# Mutating a helical minibinder against a DUF3219 protein

The target was a DUF3219 domain-containing protein from Marinococcus, or possibly one domain of it, and the binder was a 94-residue minibinder. All structures and mutational effects described here came from computation, with nothing measured at the bench.

Target sequence: MIYIDSRAFQEETLRRYDRTEEGKQLVEFTFLVTHEEYHDVTVLLYENDFNVQVGESEPFQAEILQYSTDTVNLYEPGSRSRYTLALIEKLTEEPQLFG

Starting design: NNSSLSASEKAVIKSLFRRLLRLAARFIARLKAGAPSAALEEDIREFRRLRREIQEAAIRYPPNDPRLQILRDFARNFRAAVRKYQEEEAARAQ

Predicted structure:
Amino acid sequence: MIYIDSRAFQEETLRRYDRTEEGKQLVEFTFLVTHEEYHDVTVLLYENDFNVQVGESEPFQAEILQYSTDTVNLYEPGSRSRYTLALIEKLTEEPQLFG
Amino acid sequence: NNSSLSASEKAVIKSLFRRLLRLAARFIARLKAGAPSAALEEDIREFRRLRREIQEAAIRYPPNDPRLQILRDFARNFRAAVRKYQEEEAARAQ
């Protein structure tokens, strides 16, 4: 199970979960999105700034490194599309004083 | 970081995305509710204008930006849904 903010995704395939040469967490996985989920998932991914948790591991803040889908059009009722998503850890901004 | 978009460019793409999402949700809801074809045709006219704006943004901004990719994929899928509706309406008029 991979969590992006408050939304749980059942990964179909976990392709990568390791650190880059720069020490950043990287997760790459596939998952299925249904016709009914299409708008909600689109809104979630568009923010491109989310808290990611892989199973019970320590959460990290991430942005999209790579995004692709198959050719299925999710406006077709009963359809499901395979998403491939690579998420990479973001650097935390420095806190503001008395802000 | 590897983002090449300025804050103002991100705001433009975000505005296009919010307009498209609102339009798509409205069109689908109206279609399911059996709205008059004049209302759906008005939505289609708005979509054509918005699609041109998205195409112009795609020329100006990095093609691999994930937000732009998500917006373009969404627009392509919605365009196919609109064309399917228009084909069904044309067949019904026969």
């Amino acid at each position: 199970m991979i969590y992006i903010d408050s939304r749980a995704f059942q990964e179909e395939t976990l392709r990568r979960y390791d650190r880059t040469e720069e020490g950043k967490q990287l997760v790459e996985f596939t998952f299925l999105v249904t016709h009914e989920e299409y708008h909600d998932v689109t809104v979630l991914l568009y923010e491109n700034d989310f808290n990611v948790q892989v199973g019970e591991s320590e959460p990290f803040q991430a942005e999209i490194l790579q995004y692709s889908t198959d050719t299925v059009n999710l406006y077709e009722p009963g359809s499901r599309s395979r998403y491939t998503l690579a998420l990479i850890e973001k650097l935390t901004e420095e806190p503001q004083l008395f802000g | 970081n590897n983002s090449s978009l300025s804050a103002s460019e991100k705001a433009v793409i975000k505005s296009l995305f919010r307009r498209l999402l609102r339009l798509a949700a409205r069109f689908i809801a109206r279609l399911k509710a059996g709205a008059p074809s004049a209302a759906l045709e008005e939505d289609i006219r708005e979509f054509r204008r918005l699609r041109r704006e998205i195409q112009e943004a795609a020329i100006r901004y990095p093609p691999n930006d994930p937000r732009l990719q998500i917006l373009r994929d969404f627009a392509r899928n919605f365009r196919a849904a609109v064309r399917k509706y228009q084909e069904e309406e044309a067949a019904r008029a026969q």

The starting design met the target with helices 1 and 3. From helix 1, Ile13, Lys14, Phe17 and Leu21 lay along a helical face formed by target His39, Thr42, Val43 and Tyr46, while Ile28 reached target Tyr75 in a loop. Helix 3 ran from Pro66, against target Ile64, to Lys84, which formed a salt bridge with target Glu76. Each mutant was built on the best design so far and compared with it.

## The target's helical face and its surroundings

A24P+I70V came out far behind the starting design in the prediction. Binder Pro24 packed against target Tyr75, which alanine had only grazed, but Val70 kept target Tyr67 while losing Leu45 and Tyr46. Proline can distort a helix and valine can leave a gap, so either might have contributed.

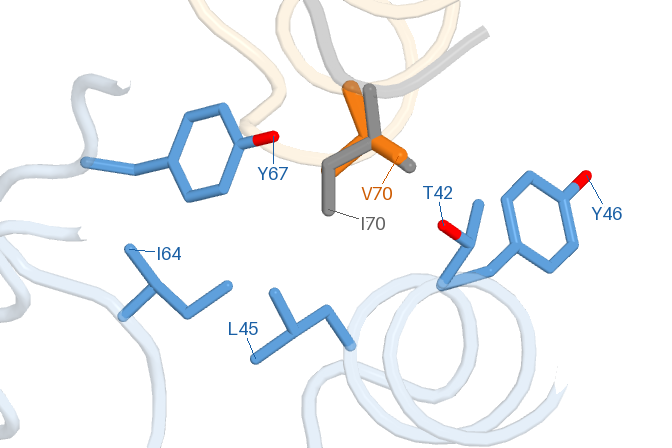
I70V near target Leu45, Tyr46 and Tyr67, with the old side chain gray, the new one orange and target residues blue. These views use one predicted model apiece and draw its polar contacts as dashes; the discussion ignores those that don't recur across predictions.

A24Y+F78I also underperformed badly in silico. Binder Tyr24 only brushed target Tyr38 and Tyr75, and Ile78 failed to maintain the contact that phenylalanine had made with target Tyr75. The added ring apparently did not make up for the one removed, though the mutations were not tested separately.

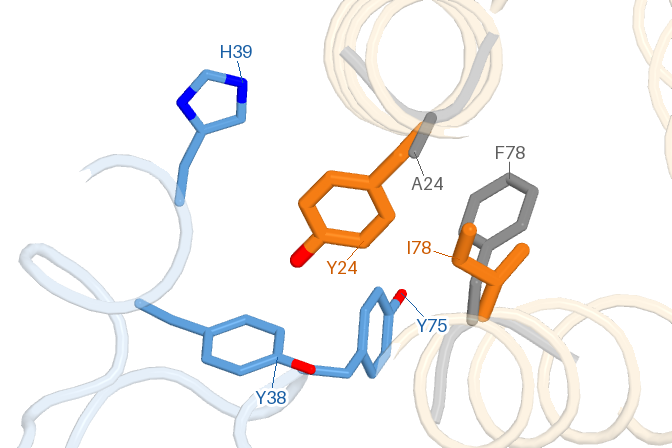
A24Y+F78I with target Tyr38, His39 and Tyr75.

L21P was much less likely to bind, by the model. Binder Leu21 had rested on target His39 and Val43, which proline hardly reached, and binder Phe17 lost target Val43 too. Proline is short and lacks the backbone NH needed for helical hydrogen bonding, so both packing and helix shape probably suffered.

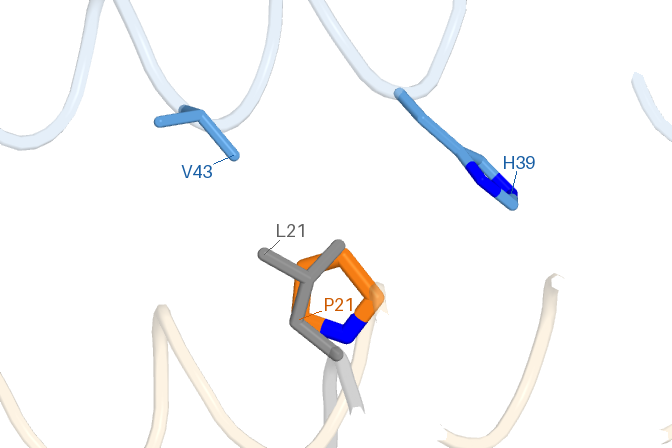
L21P beside target His39 and Val43.

I70W+F74W fell far behind in the prediction. Binder Ile70 had sat against target Leu45, Tyr46 and Tyr67, and binder Phe74 against target Tyr38, His39, Thr42 and Tyr75. Neither tryptophan could be placed reliably. The pair may have been too bulky for this space.

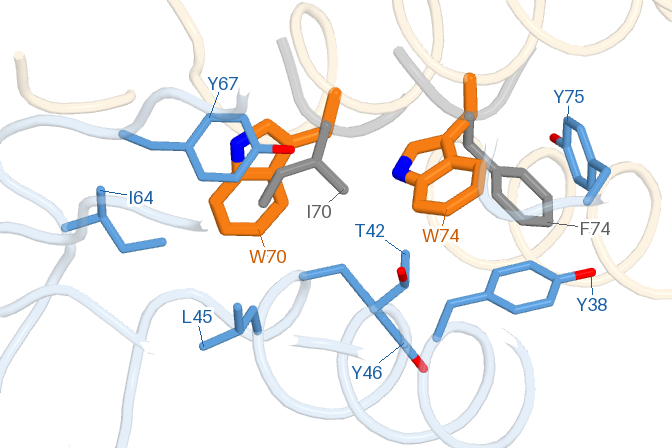
I70W+F74W among target Tyr38, Thr42, Leu45, Tyr46, Tyr67 and Tyr75.

I70V on its own underperformed by a wide margin in silico. Binder Val70 retained target Leu45 and Tyr67 but not Tyr46. On binder helix 1, Ile13 lost target Tyr46 and Phe17 lost target Val43, although Lys14 gained a salt bridge to target Glu47. Isoleucine's one extra carbon seemed to help seat both helices.

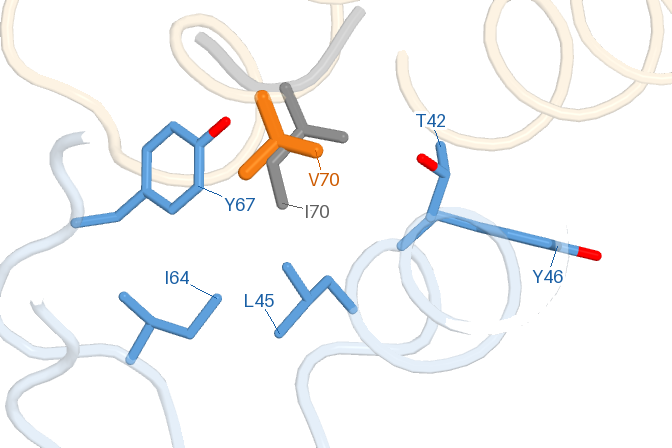
I70V with target Thr42, Leu45, Tyr46, Ile64 and Tyr67.

L21F came out about level in the prediction and was not kept. Like leucine, binder Phe21 packed on target His39 and Val43. This spot appeared to accept either a branched or an aromatic hydrophobic side chain.

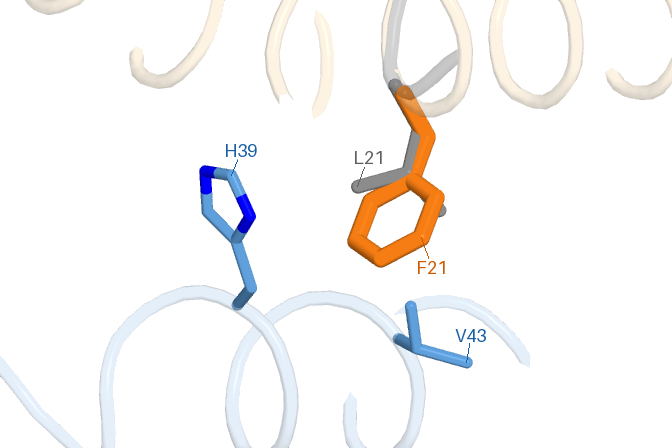
L21F next to target His39 and Val43.

F17V+D73S was less likely to bind, by the model. Binder Val17 held only target Tyr46, giving up the ring's contacts with target Thr42 and Val43. Binder Ser73 lost the hydrogen bond that aspartate had made to target Tyr67. Both side chains were shorter, and the cost could not be divided between them.

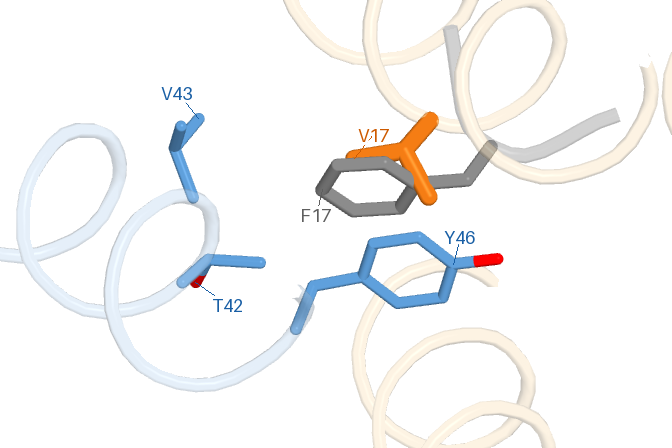
F17V against target Thr42, Val43 and Tyr46.

## The target's tyrosines and the adjoining loop

N77V outperformed the starting design in silico and became the best design so far. Binder Asn77 had hydrogen-bonded to target Tyr38 and, through a backbone contact, to target Asn73. Valine gave up those bonds but still packed on target Tyr38 and Tyr75. Nearby, binder Asp73 gained a hydrogen bond to target Thr69, and binder Ala80 settled against target Asn73. A compact nonpolar group probably suited the two rings better than an amide, which is costly to strip of water.

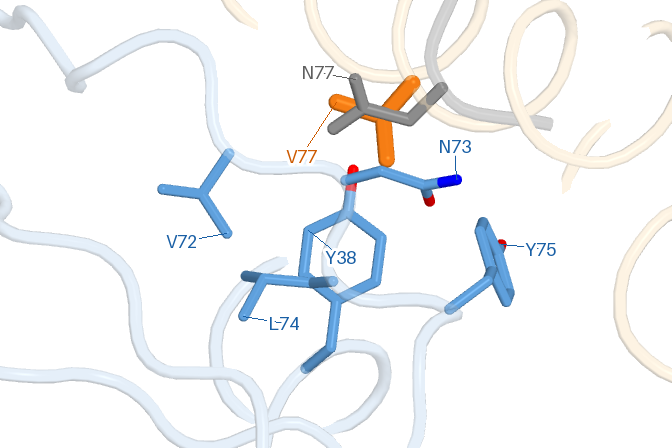
N77V with target Tyr38, Asn73 and Tyr75.

F74D, made on the new Val77 background, came out far behind in the prediction. Binder Asp74 hydrogen-bonded to target Tyr38 and Tyr75, replacing the ring's packing on target Tyr38, His39 and Thr42. Binder Phe17 and Leu21 both lost target Val43. The new bonds probably could not repay the loss of hydrophobic surface and the burial of a charge.

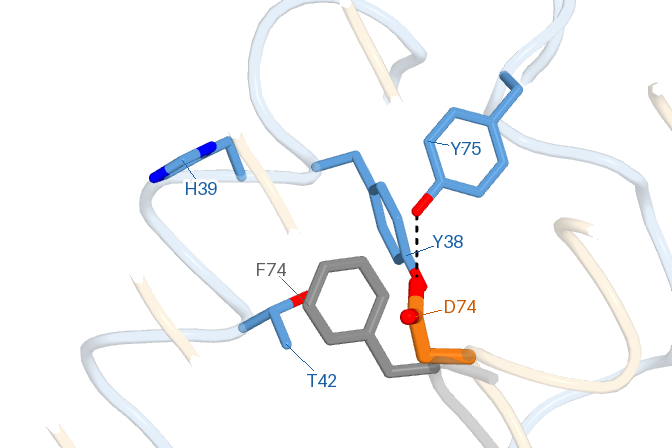
F74D amid target Tyr38, His39, Thr42 and Tyr75.

By the model, I28L was much less likely to bind. Binder Leu28 packed on target Tyr75 just as isoleucine had, while binder Arg67 lost its hydrogen bond to the backbone of target Glu47. The local contacts did not explain so large a drop.

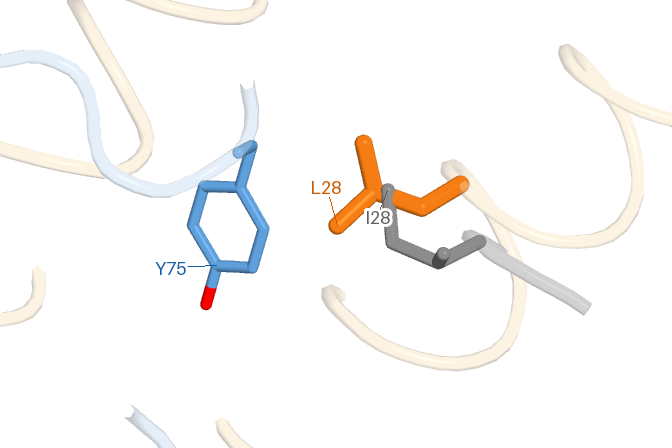
I28L beside target Tyr75.

F17E underperformed severely in silico. Binder Phe17 had covered target Thr42, Val43 and Tyr46, and no dependable placement emerged for glutamate. A carboxylate was presumably a poor match for this largely nonpolar patch.

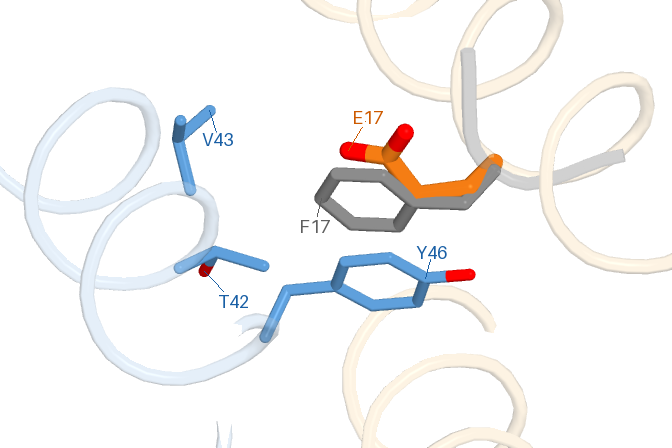
F17E near target Thr42, Val43 and Tyr46.

V77Y landed far behind in the prediction. Binder Tyr77 kept valine's contacts with target Tyr38 and Tyr75, added target Leu74, and hydrogen-bonded to target Thr69 and the backbone of target Asp70. Farther along the helix, however, binder Arg67 lost target Glu47 and Asn48. The large ring may have displaced helix 3, making its local gains expensive.

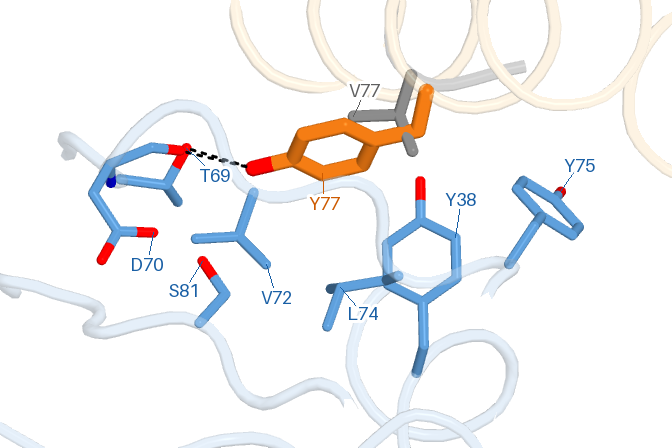
V77Y with target Tyr38, Thr69, Asp70, Leu74 and Tyr75.

K10R+A80L came out ahead in the prediction and was carried forward with Val77 as the best design so far. Binder Arg10, like lysine, only skimmed target Tyr46. Binder Leu80 spread across target Thr71, Val72 and Asn73, where alanine had met Asn73 alone. Binder Arg76 also reached target Thr71, and binder Arg67 gained a hydrogen bond to the backbone of target Tyr46. Fuller coverage of the loop was a plausible explanation, but neither mutation was tested alone.

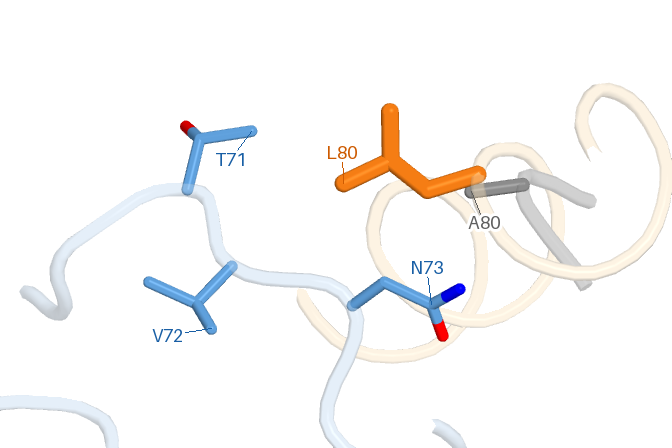
A80L against target Thr71, Val72 and Asn73.

A81V was far less likely to bind than this updated design, by the model. Binder residue 81 packed on target Tyr75 before and after, but binder Phe74 lost target His39. Valine's branch may have crowded a close approach that alanine allowed.

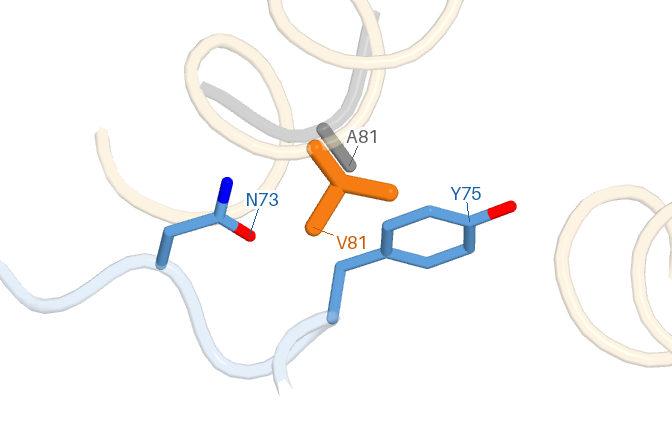
A81V next to target Asn73 and Tyr75.

## Along binder helices 1 and 3

I13V+D73H underperformed in silico. Binder Val13 still packed on target Tyr46, and binder His73 preserved aspartate's hydrogen bond and packing with target Thr69. The contacts offered no explanation, and the decline could not be assigned to either mutation.

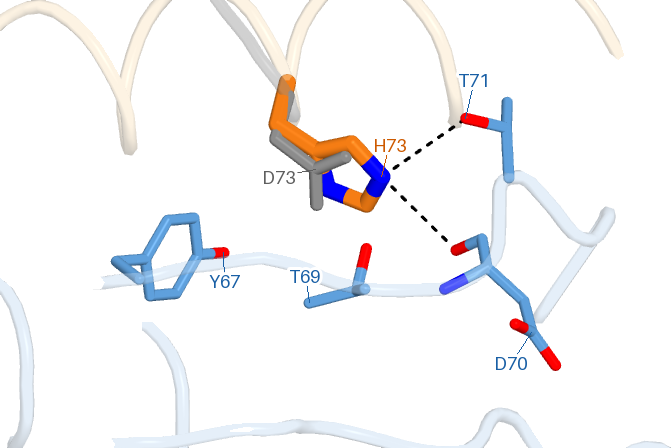
D73H with target Tyr67, Thr69, Asp70 and Thr71.

Y85W performed about the same in silico and was set aside. Neither ring at binder position 85 made lasting contact with the target, which probably explained the indifference.

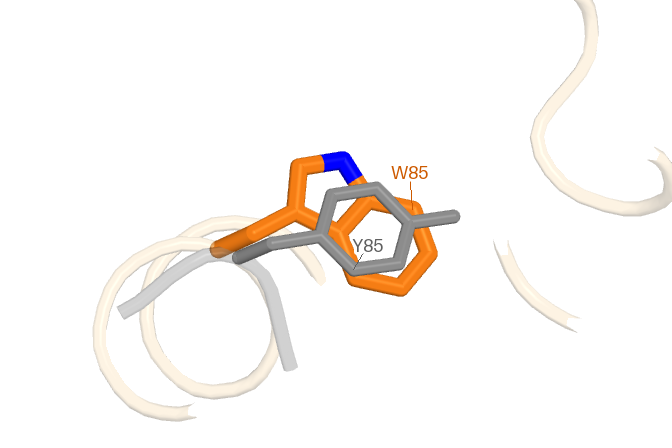
Y85W, with no target residue close enough to be drawn.

R67V came out far behind in the prediction. Binder Arg67 had hydrogen-bonded to the backbone of target Tyr46 and Glu47 and packed on target Tyr46 and Asn48, whereas valine kept only Asn48. Binder Ile13 and Phe17 also lost packing, and binder Lys14 traded its backbone hydrogen bond with target Tyr46 for a salt bridge to target Glu47. Arginine's reach and hydrogen-bond donors seemed to anchor the end of the target helix.

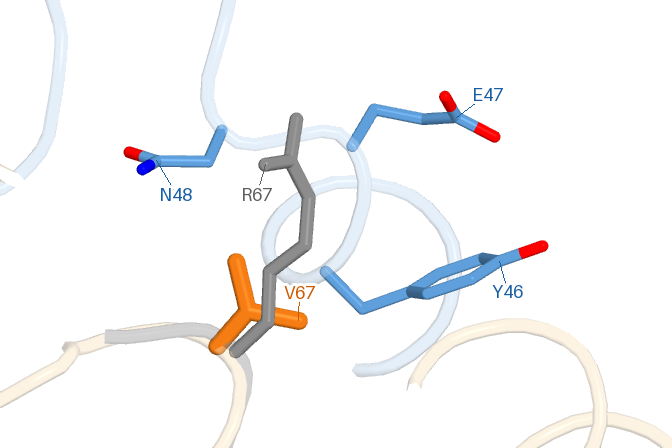
R67V beside target Tyr46, Glu47 and Asn48.

R72M was about as likely to bind, by the model, and was not adopted. Binder position 72 had no consistent target contact with either side chain, so removing its charge apparently mattered little.

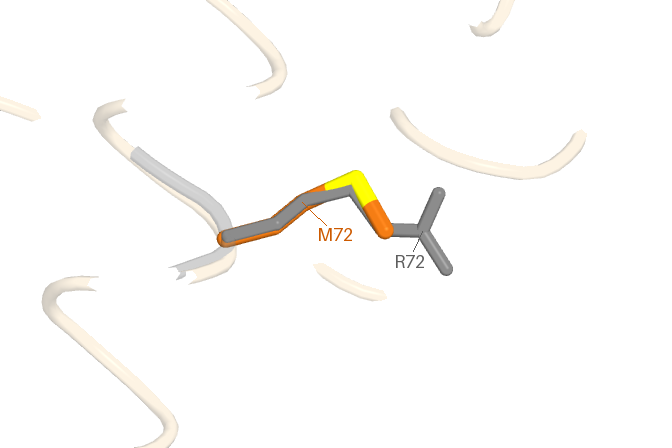
R72M, with no target residue near enough to show.

K14R+I28V finished roughly even in the prediction and was not retained. Binder Arg14 kept the backbone hydrogen bond with target Tyr46 but lost lysine's packing there, and binder Val28 still met target Tyr75. Since leucine had fared much worse at position 28, the branching near the backbone shared by valine and isoleucine may have mattered, although the accompanying mutation left this uncertain.

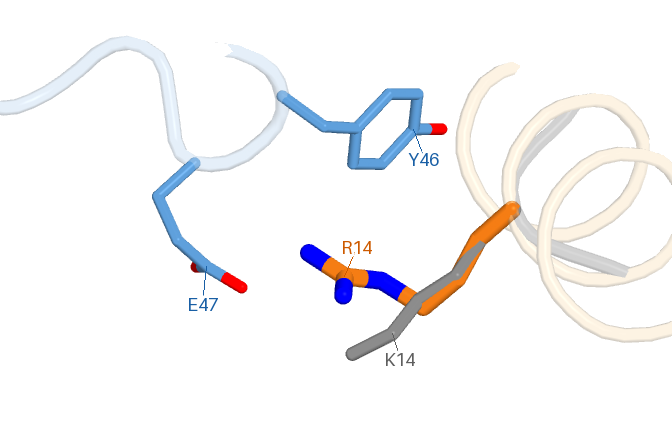
K14R near target Tyr46 and Glu47.

## The resulting complex

The best design overall was K10R+N77V+A80L. It outperformed the starting design in silico, and its interface was predicted with confidence.

Final design: NNSSLSASERAVIKSLFRRLLRLAARFIARLKAGAPSAALEEDIREFRRLRREIQEAAIRYPPNDPRLQILRDFARVFRLAVRKYQEEEAARAQ

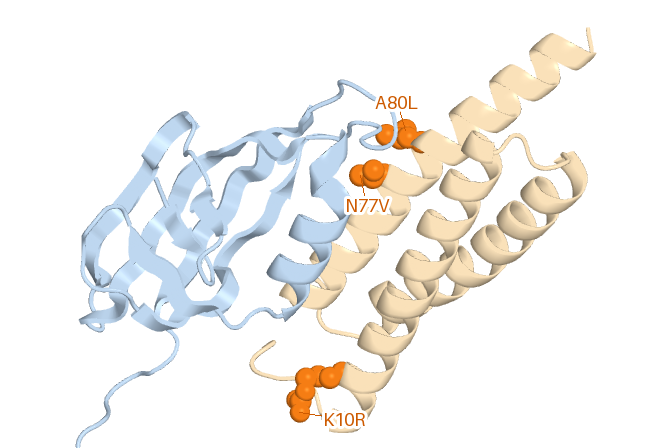
The whole final complex, with the target pale blue, the binder pale orange and side chains that differ from the start as orange spheres.

## What the predictions favored against this target

The predictions favored closely fitted hydrophobic side chains over the target's helical face and the neighboring Tyr67. On the binder, that meant phenylalanine at 17 and 74, isoleucine at 70, and leucine or phenylalanine at 21. They also favored arginine at binder position 67, bonding to the backbone of target Tyr46 and Glu47.

Around target Tyr38 and Tyr75, they favored compact binder residues: valine at 77, alanine at 81, and isoleucine or perhaps valine at 28. Binder Leu80 over target Thr71 to Asn73 and binder Asp73 at target Thr69 belonged to the best design, though neither was tested in isolation. Binder positions 72 and 85 tolerated the changes tried.

The changes to avoid, by the model, were proline within binder helix 1, acidic residues at 17 or 74, valine at 67 or 70, leucine at 28, paired tryptophans at 70 and 74, and extra bulk at 77 or 81. New polar contacts were a poor guide on their own: the salt bridge from binder Lys14 to target Glu47 appeared only in mutants that came out behind, each of which had lost packing elsewhere.